How do you grip a surface that is both charged and greasy? Our site on the energy transducer TonB, from Sphingomonadaceae, is mostly helical, and it sets arginines, which like water, beside a leucine and an isoleucine, which would rather be covered. Every structure here is generated by a model, and every effect on binding is predicted from those structures, not measured.

Here is the target: MMKARHYYLSAIAALGALGIASPGQAADAAFEAKVVKLVTAFYSYPRSAELRQEEGRARVRIVIAGSGKPVSIELVESTGSQILDREAVRIPTKVGTYPAPPGGSAYTIIVPIRWKIS

And here is our starting minibinder, 65 residues long: SYEEFLEIFDEYLKSKGMNFDEFLKNKQDAIDFVDFMESKLENDDDYDFIDRFLEEYEKAIKANQ

Structure prediction before any mutation:
């Protein structure tokens, strides 16, 4: 009788320990997808950079308060172009207010922004 | 101001001995002017003026085709 009970508890604990995606991880992924979509909506190719065929990829760290207010926007990977780097910071700034992060506290996300001449 | 930017552009064309129609014929002249202006930039407004100028430049090229 008691052996079956201990086996069940062990199996339940093993399932929990397997790290099946928690609701918190799914909420984080959904929030990050919304942020990326908002940032992408403000994407623009600066005309002087396009004229000179300048390309690159930036990475921008955005700290979003629990209210959705952006409290920090920092370039953490340069494109190699001053014009594109300036735009990389401007794009997340143009979003204005973000969705409130899951959990109600400040949330940090790194967003890639790429410029490529097609 | 953008008006002051356009005054600089007019003086630039005079210094090169060209008019606007000649400027529109050669993309390199637009690159050269943008290089000139960007060497003088100190603030975000100046970059926005260049972007606005190039938008009108693109419209002018299309209108002449």
């Amino acid at each position: 009788m008691m052996k079956a009970r201990h086996y069940y508890l062990s199996a339940i604990a093993a399932l929990g320990a397997l790290g099946i995606a928690s609701p918190g991880q799914a909420a984080d992924a959904a929030f990050e997808a919304k942020v990326v979509k908002l940032v992408t909506a403000f994407y623009s190719y600066p005309r002087s950079a396009e004229l000179r065929q300048e390309e690159g990829r930036a990475r921008v760290r955005i700290v979003i308060a629990g209210s959705g207010k952006p409290v920090s926007i920092e370039l953490v990977e340069s494109t190699g172009s001053q014009i594109l780097d300036r735009e990389a910071v401007r794009i997340p700034t143009k979003v204005g207010t973000y969705p409130a992060p899951p959990g109600g506290s400040a949330y940090t996300i790194i967003v890639p922004i790429r410029w490529k001449i097609s | 101001s953008y008006e002051e930017f356009l005054e600089i552009f007019d003086e630039y064309l005079k210094s090169k001995g060209m008019n606007f129609d000649e400027f529109l014929k050669n993309k390199q002249d637009a690159i050269d002017f943008v290089d000139f202006m960007e060497s003088k930039l100190e603030n975000d407004d100046d970059y926005d003026f260049i972007d606005r100028f190039l938008e009108e430049y693109e419209k002018a090229i299309k209108a002449n085709q």

The binder meets the target with its third and fourth helices. Swapped residues always belong to the binder, and their partners to the target. We compare each variant with the parent sequence, meaning the best design so far.

We begin with Y47→R + E55→W. The tyrosine lies against the target's I83 and R86, and the glutamate against R47. Compared with the parent sequence, predicted binding is worse. No reliable pose emerges, so we can only suspect that a positive charge among arginines, or the bulky tryptophan, fits poorly.

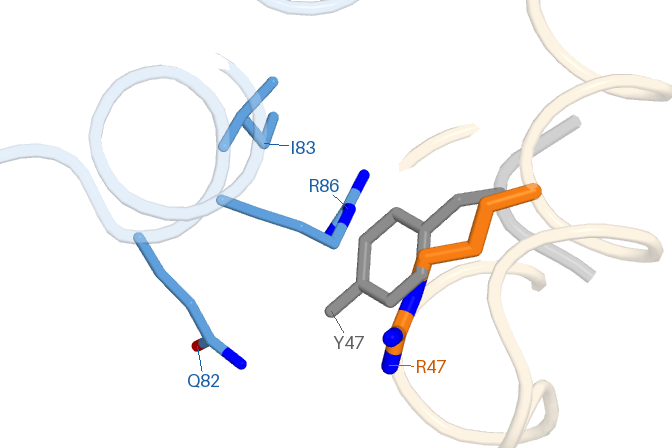
Y47→R near target Q82, I83 and R86, with the old side chain gray, the new one orange and target residues blue. Each close-up shows one of several predicted models, with close polar atoms joined by dashes; the text counts only contacts that most of the models share.

Next is K27→I + L54→F. The lysine touches target L51, while the leucine nestles among R47, S48 and L51. Should the binder carry both, its affinity is expected to fall. The model cannot place this variant with confidence; perhaps the reshaped side chains fit badly around L51.

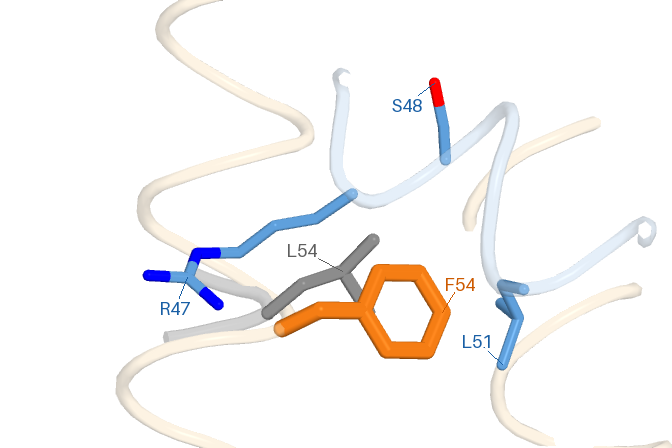
L54→F, laid onto the earlier design's pose, with target R47, S48 and L51.

In D44→G + E58→L, the old residues form salt bridges with target R86 and R47 respectively, though E58 also sits near the target's like-charged E50. The modelled interface binds worse. Its geometry is uncertain, but removing these arginine partners is a plausible cost.

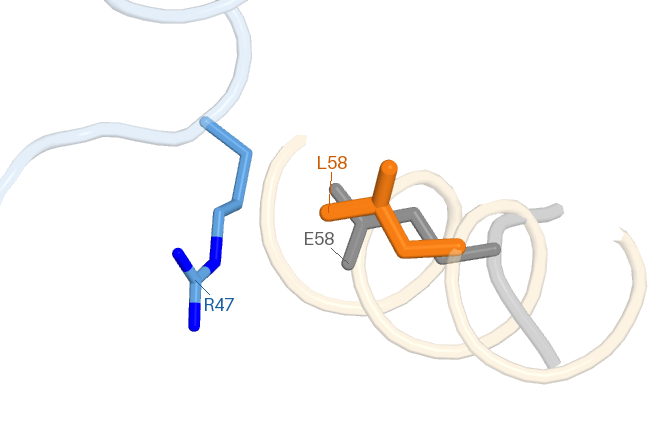
E58→L beside target R47.

D35→Y + D44→Y replaces the aspartates paired with target R52 and R86. On a computed first look, this seems to hurt binding. There is no dependable structure to inspect. Tyrosine can stack on arginine, but presumably that does not repay the lost charge here.

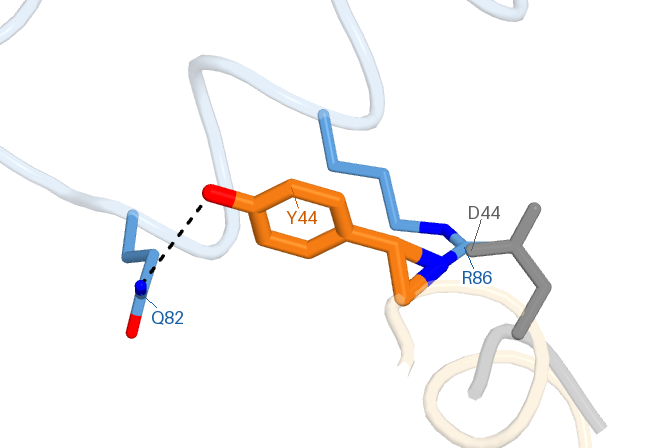
D44→Y beside target Q82 and R86.

Now take E38→K + D48→L. E38 hydrogen-bonds to target S48, pairs with R52 and touches I83, while D48 pairs with R90. With the parent sequence as baseline, the swaps lower predicted affinity. The pose is unresolved, and either lysine's repulsion of R52 or the loss of R90's partner could be responsible.

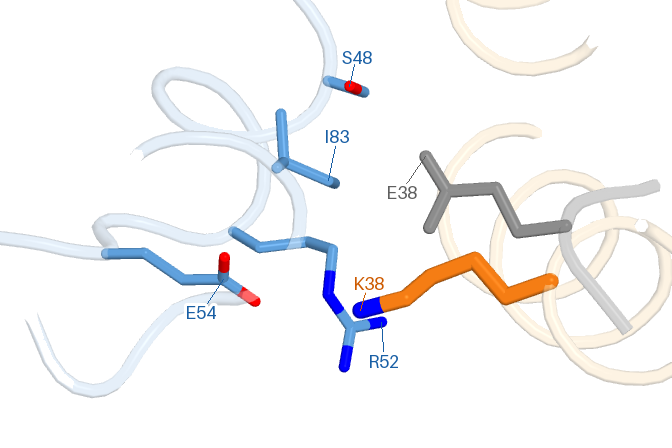
E38→K with target S48, R52, E54 and I83.

D44→E + D51→P changes the partner of target R86, along with an aspartate that holds R47 by both backbone and side chain. The computed outcome is negative for binding, with no settled pose. Proline tends to disrupt helices, which makes it a suspect, but the pair does not isolate it.

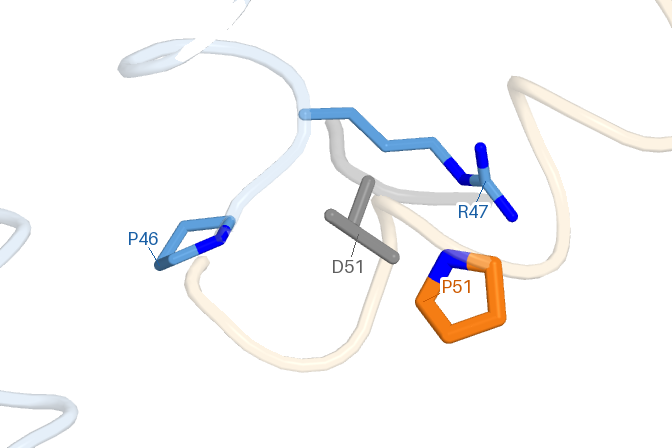
D51→P, laid onto the earlier design's pose, with target P46 and R47.

What about E38→V alone, replacing the glutamate that touches target S48, R52 and I83? Set against the parent sequence, its predicted binding is about equivalent, and we leave it behind. Valine keeps only the I83 contact. Meanwhile, binder D51 trades its R47 salt bridge for contact with P46 and a hydrogen bond to the S48 backbone. The polar contacts at position 38 appear dispensable.

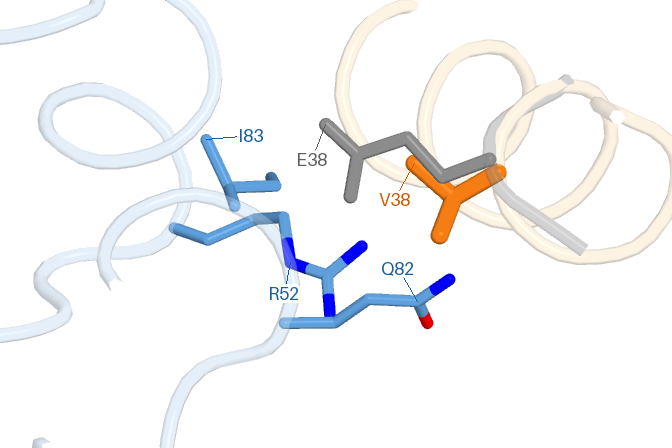
E38→V, with the old binder laid onto the new pose, near target R52, Q82 and I83.

E58→G removes the glutamate that pairs with target R47 and lies near E50. With this swap, affinity is expected to fall. No pose is trustworthy, but the salt bridge may outweigh the nearby repulsion, and glycine may also loosen the helix.

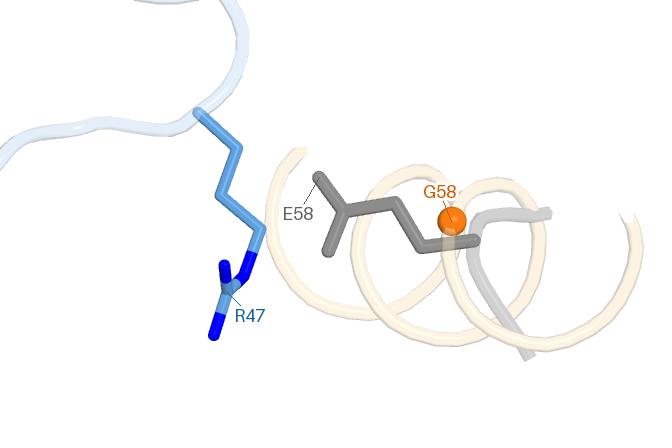
E58→G beside target R47.

D35→N + E38→L replaces both acids paired with target R52, the second of which also touches S48 and I83. The modelled interface binds better, and this becomes the parent sequence. N35 hydrogen-bonds to R52, and L38 rests against R52 and I83. Binder D44 and Y47 gain packing against R86 and Q82 respectively. Leucine plausibly suits the isoleucine and the arginine's hydrocarbon stem, although we cannot divide the credit between the swaps.

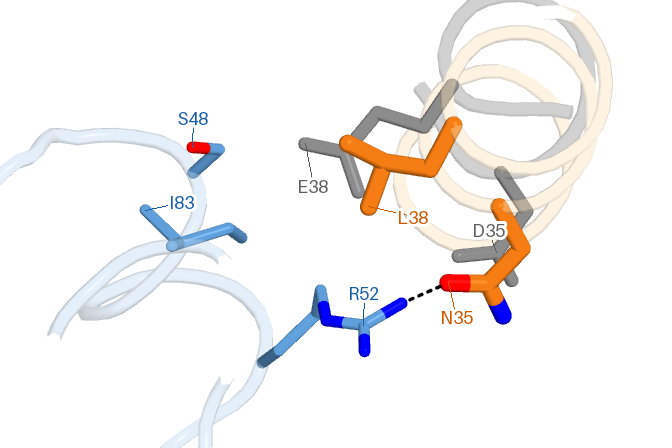
D35→N + E38→L with target S48, R52 and I83.

I50→L alters a binder residue that only grazes target S48. In the prediction it seems to help binding, so we carry it forward. L50 now sits against S48, binder V34 settles onto S48 and R52, and L38 gains a backbone hydrogen bond with Q82, while D44 and Y47 give up some contacts. Moving the side chain's branch outward may let the helices seat more closely.

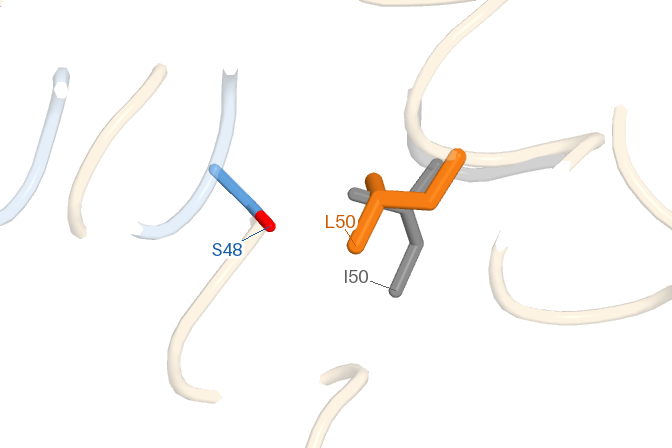
I50→L beside target S48.

D51→E lengthens the aspartate that clasps target R47. Relative to the parent sequence, it lowers predicted affinity. Glutamate touches P46 and R47 and hydrogen-bonds to S48 and the R47 backbone, but its salt bridge goes, as does binder L38's bond with Q82. Since E38→V lost the same bridge without penalty, the cost may lie in a wider shift of the binder, despite new contacts elsewhere.

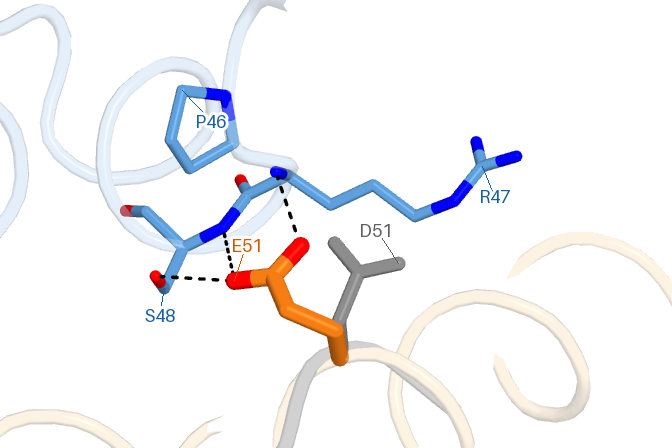
D51→E with target P46, R47 and S48.

Consider N43→D + F49→N. The asparagine, in a loop, just brushes target R86, and the phenylalanine has no consistent partner. The computed outcome is roughly flat for binding, so the parent sequence stays. Neither new residue engages any further, which suggests that an acid merely near an arginine adds little.

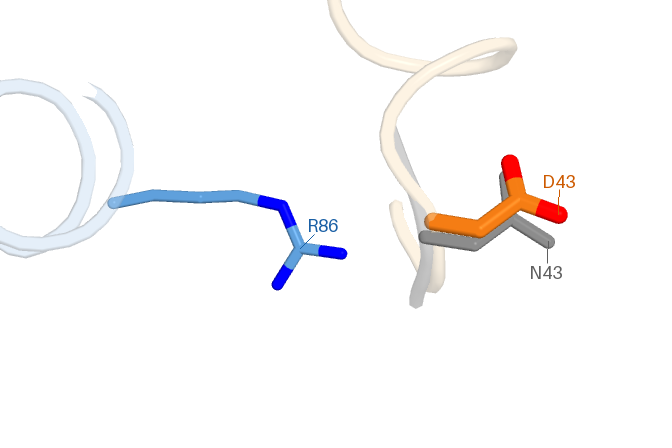
N43→D beside target R86.

In L38→Q + E58→D, the leucine contacts target R52, I83 and Q82, and the glutamate pairs with R47. Against the parent sequence, predicted binding is far worse, and no convincing pose appears. Glutamine may cover I83 poorly without offering the original glutamate's charge, and aspartate may fall short of R47.

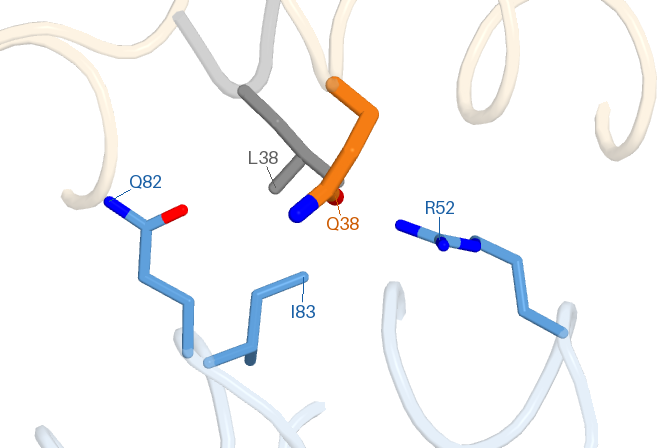
L38→Q with target R52, Q82 and I83.

V34→T exchanges a methyl for a hydroxyl where valine lies against target S48 and R52. Should the binder carry it, affinity is expected to fall sharply. We have no reliable new contacts to examine, but the shapes are so similar that burying a polar group is the likely cost.

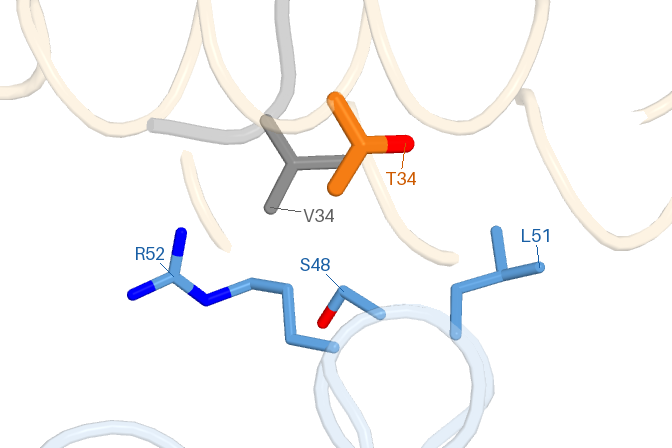
V34→T with target S48, L51 and R52.

F36→S replaces a phenylalanine that makes no lasting contact with the target. The modelled interface binds better, and the swap joins the parent sequence. Serine finds no partner either. Binder E55 gains a salt bridge to R47, while some contacts lapse, including V34 with S48 and L38 with R52. These changes do not clearly explain the gain.

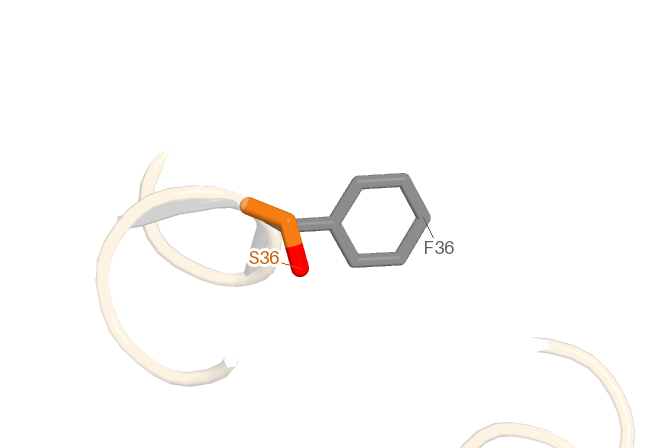
F36→S, with no target residue close enough to draw.

D44→E, now alone, lengthens an aspartate that by this stage bridges target R86 and R90 and rests against R90. By prediction, it seems to hurt binding. Both bridges survive, but the packing on R90 goes, along with binder E55's bridge to R47. Apparently length matters here as well as charge.

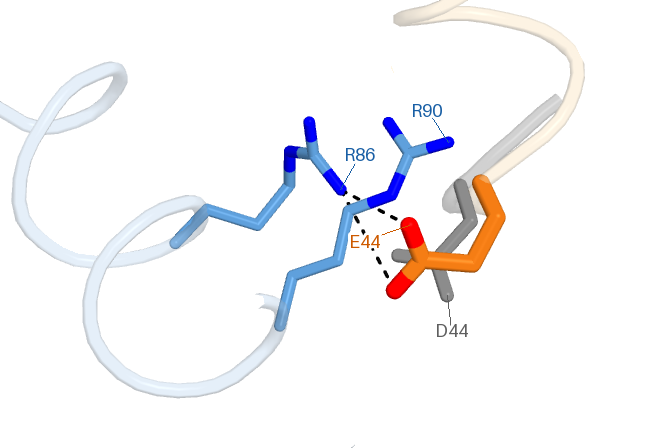
D44→E with target R86 and R90.

V34→D puts an acid where valine leans on target R52. Compared with the parent sequence, it greatly lowers predicted affinity. The aspartate does pair with R52, hydrogen-bond to S48 and touch L51. But binder L38 and Y47 lose their hydrogen bonds with Q82, and Y47 leaves I83. As with threonine, stripping water from a polar group probably costs more than it returns.

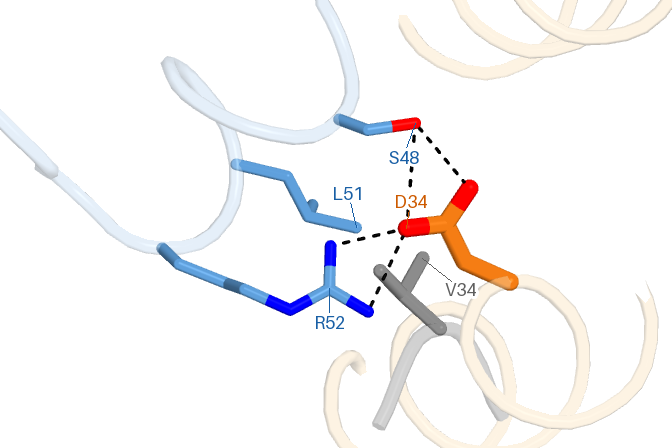
V34→D with target S48, L51 and R52.

Our best design therefore carries D35→N + F36→S + E38→L + I50→L. It is predicted to bind far better than the start, and its interface is modelled with confidence.

Here is its sequence: SYEEFLEIFDEYLKSKGMNFDEFLKNKQDAIDFVNSMLSKLENDDDYDFLDRFLEEYEKAIKANQ

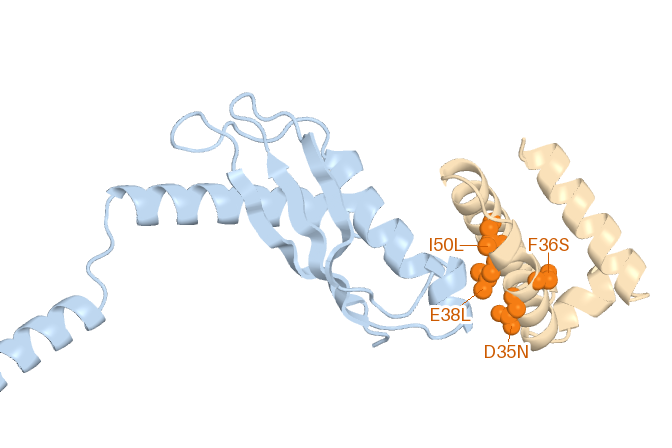
The final complex, with the target pale blue, the binder pale orange and side chains that differ from the start as orange spheres.

So what does this target want? Along the binder's fourth helix, the predictions favor acids of the proper reach: aspartates at 44 and 48 facing the target's R86 and R90, and D51, E55 and E58 around R47. Among them, Y47 covers I83 and R86 and hydrogen-bonds to Q82, while leucines at 50 and 54 meet S48. On the third helix, they favor nonpolar V34 against R52 and L38 against I83, with N35 hydrogen-bonding to R52, and K27 and I31 covering L51. Serine is preferred to phenylalanine at 36, for reasons that remain unclear.

The predictions discourage polar side chains at 34, longer acids at 44 or 51, and removing the glutamate at 58. More tentatively, since those swaps came in pairs, they disfavor positive charges near the arginines and proline within the helix. An arginine on this target offers both a charged tip and a greasy stem, and the favored design makes use of each.